# Side-chain substitutions in a minibinder against a PilZ protein

The target is a putative type IV pilus assembly PilZ protein from Terriglobia.

Target sequence: MEYLADRRDNRRYEIRLPLHYRVSQKGAMPRTGSGTTCDLSTSGLSFRCRRALPVGTHIEMFVDWPPRYGDIYPIDLVMTGFIVRSTGGKTGVRVASRKFRVNAAATVAYRATA

Starting minibinder: NEKEEREKENALLEKMIDLQMQIMAKYGLSPDAYAIIGQSNSATLDALENGTDVIKVLRKRIKKLEKFLQ

Modelled complex:
């Protein structure tokens, strides 16, 4: 794991985590897909995915966060923002919001075990 | 007001998330790192779900995460 300390107001960390995304499209269904983070901070994220994504559009990213809720249910770190670059298989996002969410499938399993 | 409380909540959440990223970058997911990150997220999600004072919970978790990093 490589430490990126080149941004003083918003440190970026090389952490590899799976994610799923939804890219907003006006007048159309959102484009979805999966990828893997390259680096992230609270204000920015880059990830690899198979498709080039449209710069300047809104994206929701559902990052698989390693610790589970109650040691059982997967948690997503849900980050939203705008795509600022997408070249060479790598997409960069300027993040505007972030929140935790228990995975919907894990939520069903959680209620079944409580 | 409600807007100010929501903005404060968001700022504290951002701080907590940054601390978790710092722990993952520094320690990876050692058993102790995994435990404190998981405890922090579980406590926060419980507070959000049950209507408990989320700001108070976030401040407590931030202090614990900061202590872990020191």
């Amino acid at each position: 794991m490589e430490y990126l300390a080149d941004r003083r107001d918003n440190r970026r960390y090389e952490i590899r985590l799976p994610l799923h995304y939804r890219v907003s499209q006006k007048g159309a269904m959102p484009r979805t897909g999966s990828g893997t983070t390259c680096d992230l901070s609270t204000s920015g994220l880059s990830f690899r995915c198979r498709r080039a994504l449209p710069v300047g559009t809104h994206i929701e990213m559902f990052v698989d966060w390693p610790p589970r809720y109650g040691d059982i249910y997967p948690i997503d770190l849900v980050m939203t923002g705008f795509i600022v670059r997408s070249t060479g298989g790598k997409t960069g996002v300027r993040v505007a919001s972030r929140k935790f969410r228990v995975n919907a499938a894990a939520t069903v399993a959680y209620r079944a075990t409580a | 007001n409600e807007k100010e409380e929501r903005e404060k909540e968001n700022a504290l959440l951002e701080k907590m998330i940054d601390l978790q990223m710092q722990i993952m970058a520094k320690y990876g997911l050692s058993p102790d790192a995994y435990a404190i990150i998981g405890q922090s997220n579980s406590a926060t999600l419980d507070a959000l779900e049950n209507g408990t004072d989320v700001i108070k919970v976030l401040r407590k978790r931030i202090k614990k995460l900061e202590k872990f990093l020191q």

All structures and binding effects here are computed rather than measured, so they may be mistaken.

1. What happens when the binder's first helix takes Leu13 to Glu, Glu14 to Asn and Met24 to Pro? The modelled interaction gets weaker, and the starting design remains the parent sequence. Position 13 now only grazes target Phe100, position 14 leaves target Thr42, and position 24 loses target Trp65 and Pro66. Proline may also strain the helix, but no single cause is isolated.

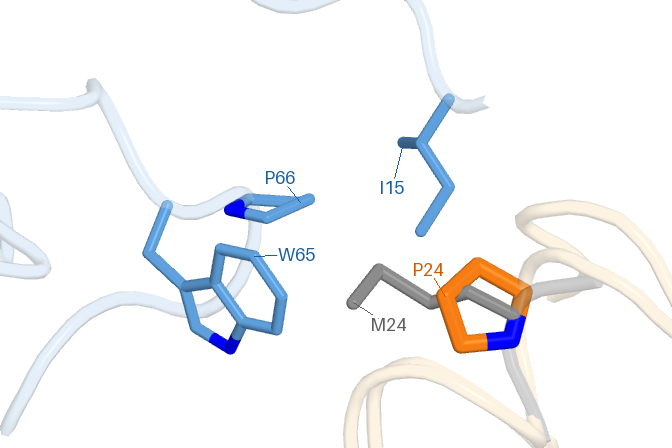
Met24 to Pro, with the old side chain gray, the new one orange, and target Ile15, Trp65 and Pro66 blue. These views use one predicted model apiece and draw its polar contacts as dashes; a bond that most other predictions lack is treated as absent in the text.

2. How do Met21 to Leu and Met24 to Phe fare with Asp46 to Met in the second helix? Predicted binding is about unchanged, so none is kept. Leu21 loses target Ile15, Phe24 trades target Trp65 for Leu17, and Met46 gives up the hydrogen bond to target Tyr69. Gains and losses may cancel.

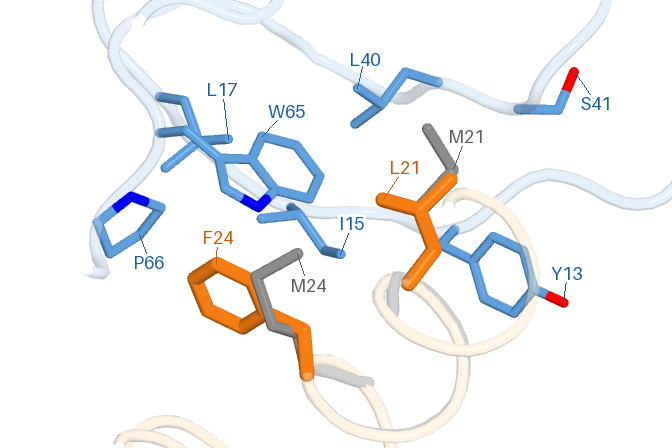
Met21 to Leu and Met24 to Phe among target Tyr13, Ile15, Leu17 and Trp65.

3. What does Glu14 to Gln do alone? It is predicted to impair binding and is dropped. The neutral amide hydrogen-bonds to target Arg98, but the salt bridge with that residue goes, as does contact with target Thr42. This step cannot tell us whether either loss is the cause.

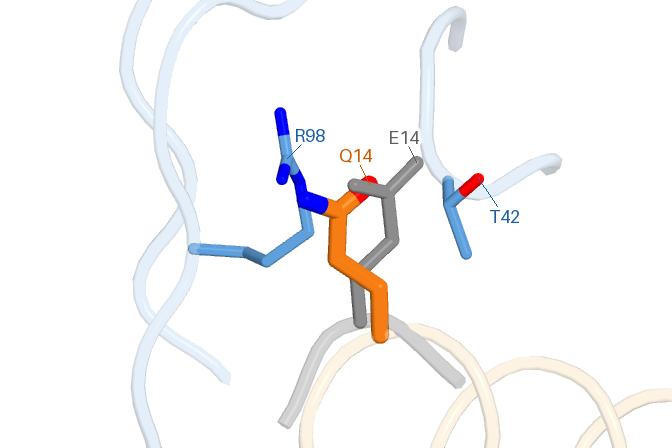
Glu14 to Gln beside target Thr42 and Arg98.

4. What about Leu29 to Arg in the binder's loop, with Asn41 to Gln and Leu45 to Ile in the second helix? This is a poorer predicted binder, and the parent sequence stays. Gln41 adds target Ile75, while Ile45 exchanges it for Val102. Arg29 no longer rests against target Pro66, a nonpolar ring that probably suits leucine better.

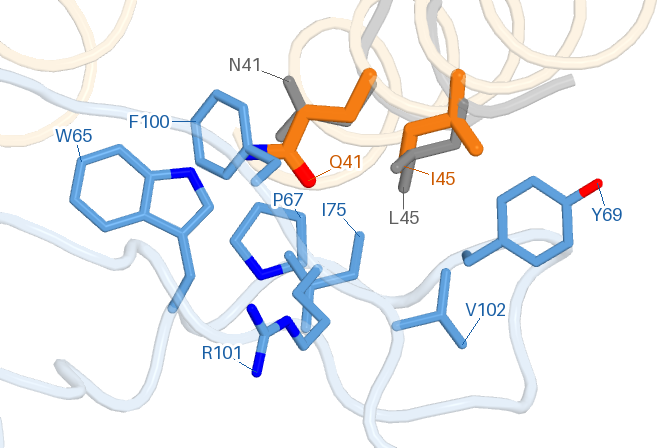
Leu45 to Ile and Asn41 to Gln near target Tyr69, Ile75, Phe100 and Val102.

5. Does Ser42 to Thr, in the second helix, make a difference? It comes out ahead in the prediction and enters the parent sequence. Like serine, threonine lies against target Tyr69 and hydrogen-bonds to the backbone of target Gly70. Its extra methyl may steady that arrangement, though the contacts themselves do not explain the gain.

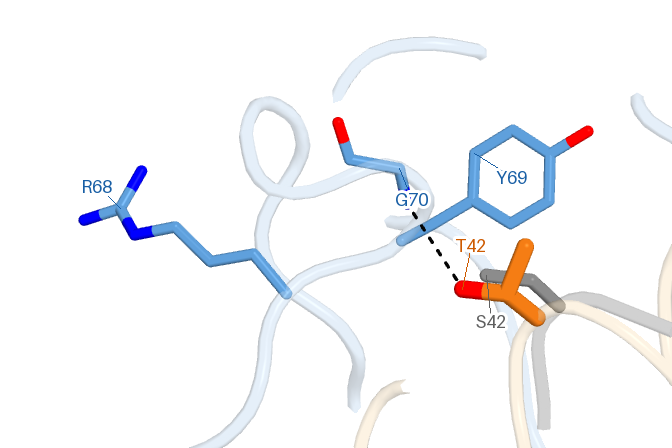
Ser42 to Thr beside target Arg68, Tyr69 and Gly70.

6. How does the loop respond to Leu29 to Tyr? The prediction stays about level, and leucine is retained. The ring keeps target Pro66 and also reaches target Leu17, so an added contact need not bring a benefit.

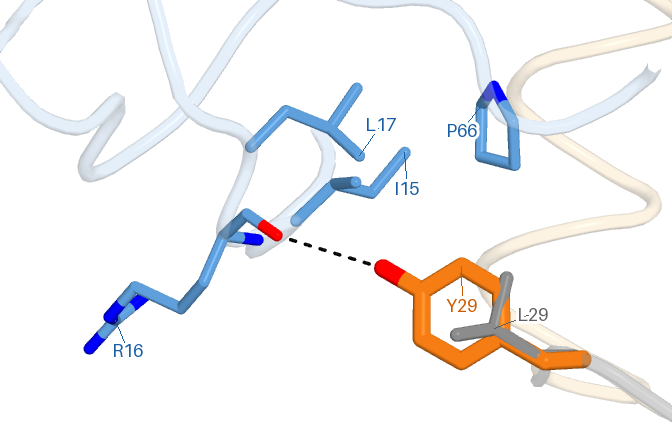
Leu29 to Tyr near target Leu17 and Pro66.

7. What follows from Arg6 to Trp and Asp18 to Val in the first helix, plus Gly38 to Glu in the second? The modelled interaction gets much weaker, and all are discarded. Position 6 has no lasting target contact either way. Glu38 gains hydrogen bonds to the target backbone at Gly70 and Asp71, while Val18 meets target Thr42 but cannot hydrogen-bond to target Tyr13 as aspartate does.

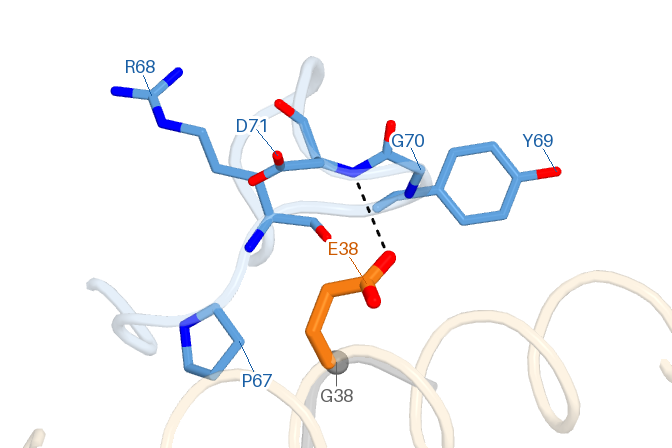
Gly38 to Glu beside target Pro67, Gly70 and Asp71.

8. And Asp18 to Val by itself? It falls far behind in the prediction, so aspartate stays. Its hydrogen bond to target Tyr13 is lost, and a new one from binder Gln22 apparently does not compensate. Binder Ile17 also leaves target Thr42, suggesting a wider disturbance. This substitution could account for the previous step's result.

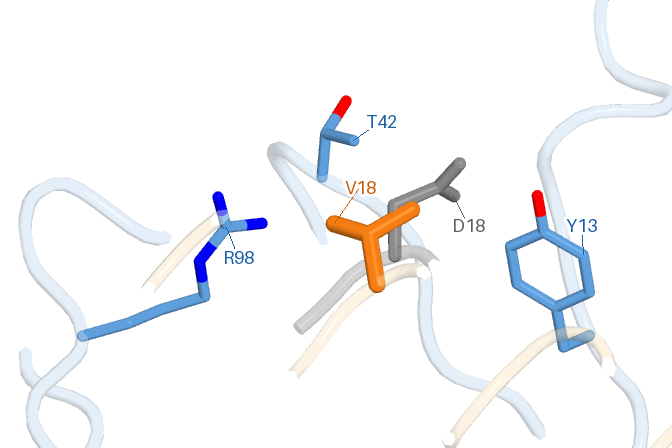
Asp18 to Val with target Tyr13, Thr42 and Arg98.

9. Where do Glu9 to Tyr, Asn41 to Tyr and Thr42 to Ile lead? They give a poorer predicted binder and are set aside. Position 9, in the first helix, remains outside the interface. Tyr41 spreads from target Phe100 onto Trp65, Pro67 and Ile75, but binder Leu45 loses Ile75 and Phe100, perhaps through crowding. Ile42 lacks the hydroxyl that bonds to target Gly70.

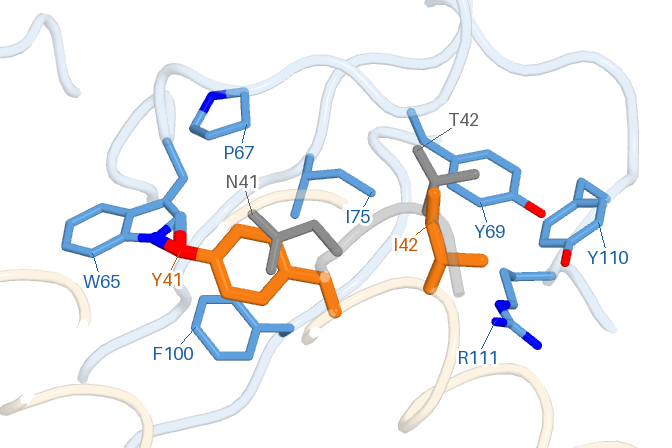
Asn41 to Tyr and Thr42 to Ile among target Trp65, Pro67, Tyr69, Ile75 and Phe100.

10. What would you expect of Glu14 to Asn alone? Predicted binding holds about steady, and the parent sequence is unchanged. Like glutamine, asparagine hydrogen-bonds to target Arg98 while losing the salt bridge and target Thr42. The contacts do not explain why the two amides fare differently, but the salt bridge seems dispensable.

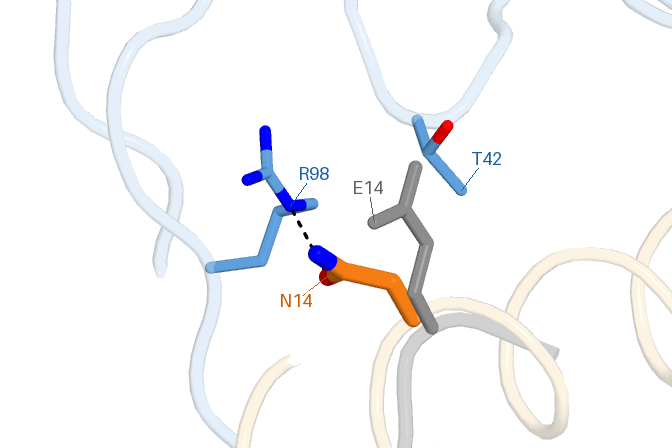
Glu14 to Asn beside target Thr42 and Arg98.

11. How does Met21 to Val compare? It is predicted to impair binding greatly and is rejected. Valine still touches target Tyr13, Ile15 and Trp65 but falls short of Leu40 and Ser41, and binder Glu14 and Ile17 both part from target Thr42. A short, branched side chain probably underfills this pocket.

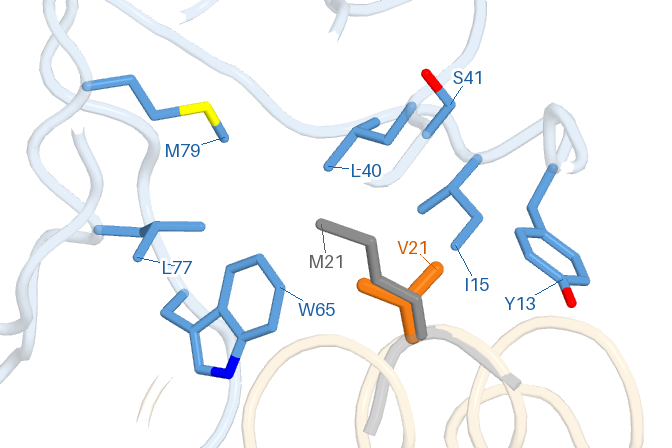
Met21 to Val among target Tyr13, Ile15, Leu40, Ser41 and Trp65.

12. What comes of combining Asp18 to Ser, Asn41 to Ala and Glu49 to Pro? The modelled interaction weakens, and nothing carries forward. Ala41 keeps target Phe100, but Ser18 loses the hydrogen bond to target Tyr13, and those to target Thr42 and Gly70 also disappear. Position 49 is away from the interface, though proline there could distort the second helix.

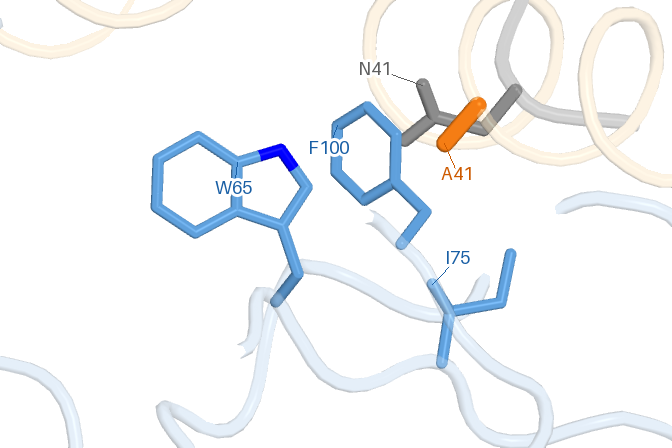
Asn41 to Ala near target Trp65, Ile75 and Phe100.

13. What if Arg6 to Ile accompanies Asp18 to Glu and Asp46 to Glu? The result is a much poorer predicted binder, which is not kept. Ile6 makes no stable contact, and Glu18 still hydrogen-bonds to target Tyr13. However, Glu46 leaves target Tyr69, binder Ile17 leaves target Thr42, and the bond to target Gly70 breaks. Both acids keep their charge, so length may matter at one or both sites.

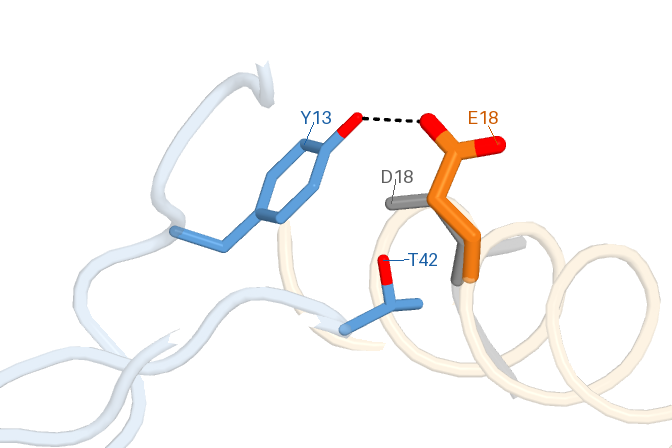
Asp18 to Glu beside target Tyr13 and Thr42.

14. How does the first helix do with Glu14 to Lys, Met21 to Phe and Met24 to Phe? The modelled interaction gets stronger, and all three join the parent sequence. Phe21 keeps methionine's partners and adds target Thr42 and Leu77. Phe24 holds target Trp65 and Pro66 while adding Ile15 and Leu17. Lys14 still lies against target Thr42 and Arg98, but puts a positive charge near that arginine. Fuller aromatic packing plausibly outweighs the repulsion, although the contributions cannot be separated.

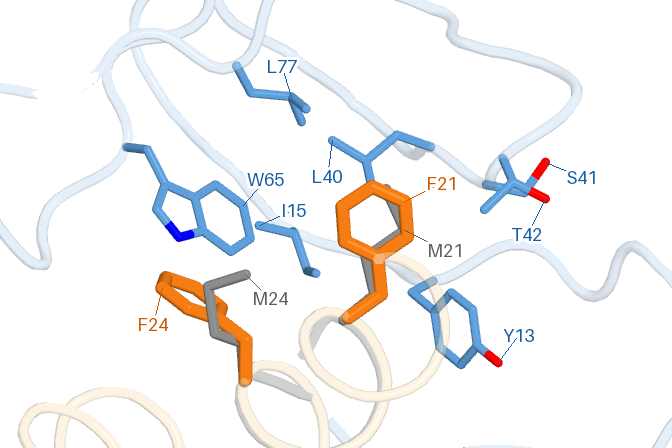
Met21 to Phe and Met24 to Phe among target Tyr13, Ile15, Leu40, Trp65 and Leu77.

15. What is the effect of Gln22 to Arg in the first helix, Leu29 to Phe in the loop and Tyr34 to Lys in the second helix? Together they are predicted to improve binding, and all are kept. Arg22 stays on target Tyr13. Lys34 still touches target Pro66 but loses tyrosine's backbone hydrogen bond there and its contact with Pro67. Phe29 keeps Pro66 and takes over target Ile15 and Leu17 from binder Phe24, which gains Pro67. The two rings may cover this nonpolar patch better, but no substitution can be credited alone.

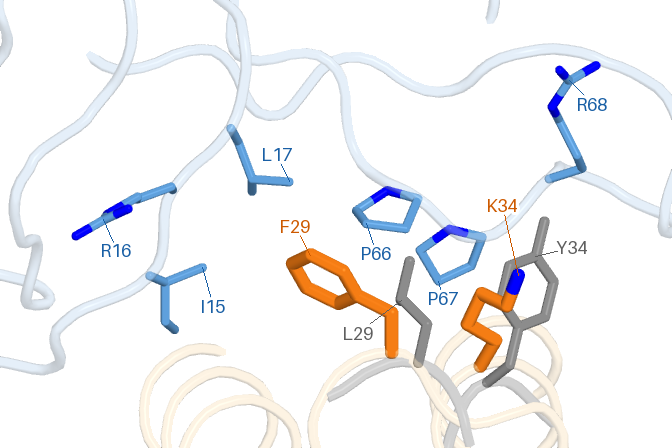
Leu29 to Phe and Tyr34 to Lys near target Ile15, Leu17, Pro66 and Pro67.

16. What do Ile37 to His, Leu45 to Phe and Asp46 to Ala do in the second helix? They come out far behind in the prediction and are dropped. Phe45 adds target Ile75, Arg101 and Val102, but His37 loses target Trp65, and Ala46 loses both packing and a hydrogen bond with target Tyr69. Since Met46 also lacks that bond without a net penalty in step 2, the changes at 37 or 45 may well contribute.

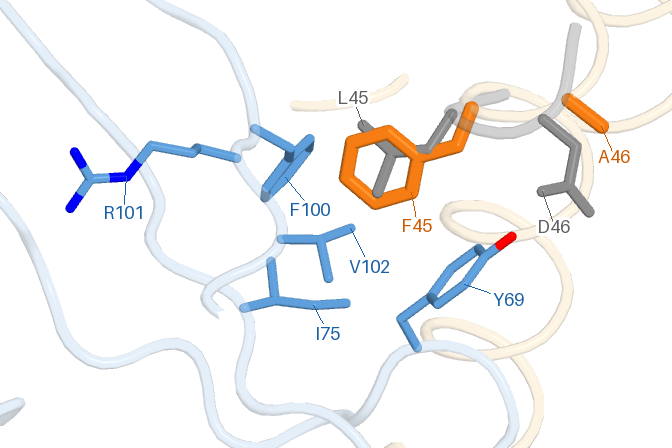
Leu45 to Phe and Asp46 to Ala near target Tyr69, Ile75, Phe100 and Val102.

The best design overall comes from step 15 and is a far better predicted binder than the start. It carries Glu14 to Lys, Met21 to Phe, Gln22 to Arg, Met24 to Phe, Leu29 to Phe, Tyr34 to Lys and Ser42 to Thr.

Final sequence: NEKEEREKENALLKKMIDLQFRIFAKYGFSPDAKAIIGQSNTATLDALENGTDVIKVLRKRIKKLEKFLQ

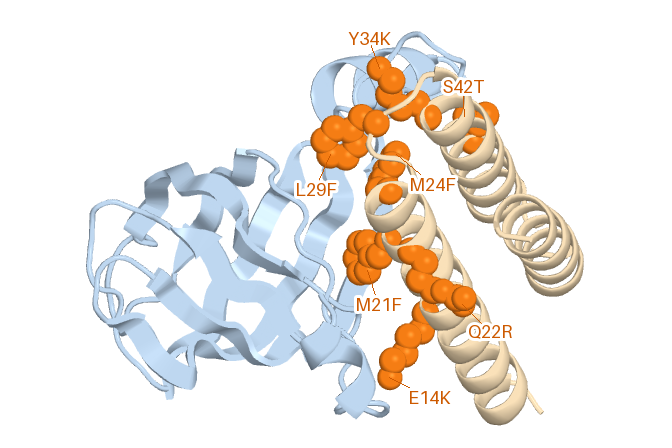
The final complex, with the target pale blue, the binder pale orange and side chains that differ from the start as orange spheres.

So what does this target want from a binder? The predictions favor a large hydrophobic side chain at binder position 21, in the pocket lined by target Tyr13, Ile15, Leu40, Trp65 and Leu77. The favored combination has phenylalanine there and at 24 and 29, around target Pro66, while binder Ile17, Ile37 and Leu45 cover the aromatic surfaces of target Phe100, Trp65 and Tyr69. Among polar residues, the predictions favor binder Asp18 facing target Tyr13 and binder Thr42 facing the target's Gly70 backbone, with weaker evidence for binder Asp46. Position 14 need not be acidic.

The predictions argue most clearly against valine at 18 or 21. From combined substitutions only, they also discourage prolines within the helices, lengthening the interface aspartates, and adding bulk to the second helix at the expense of its existing contacts.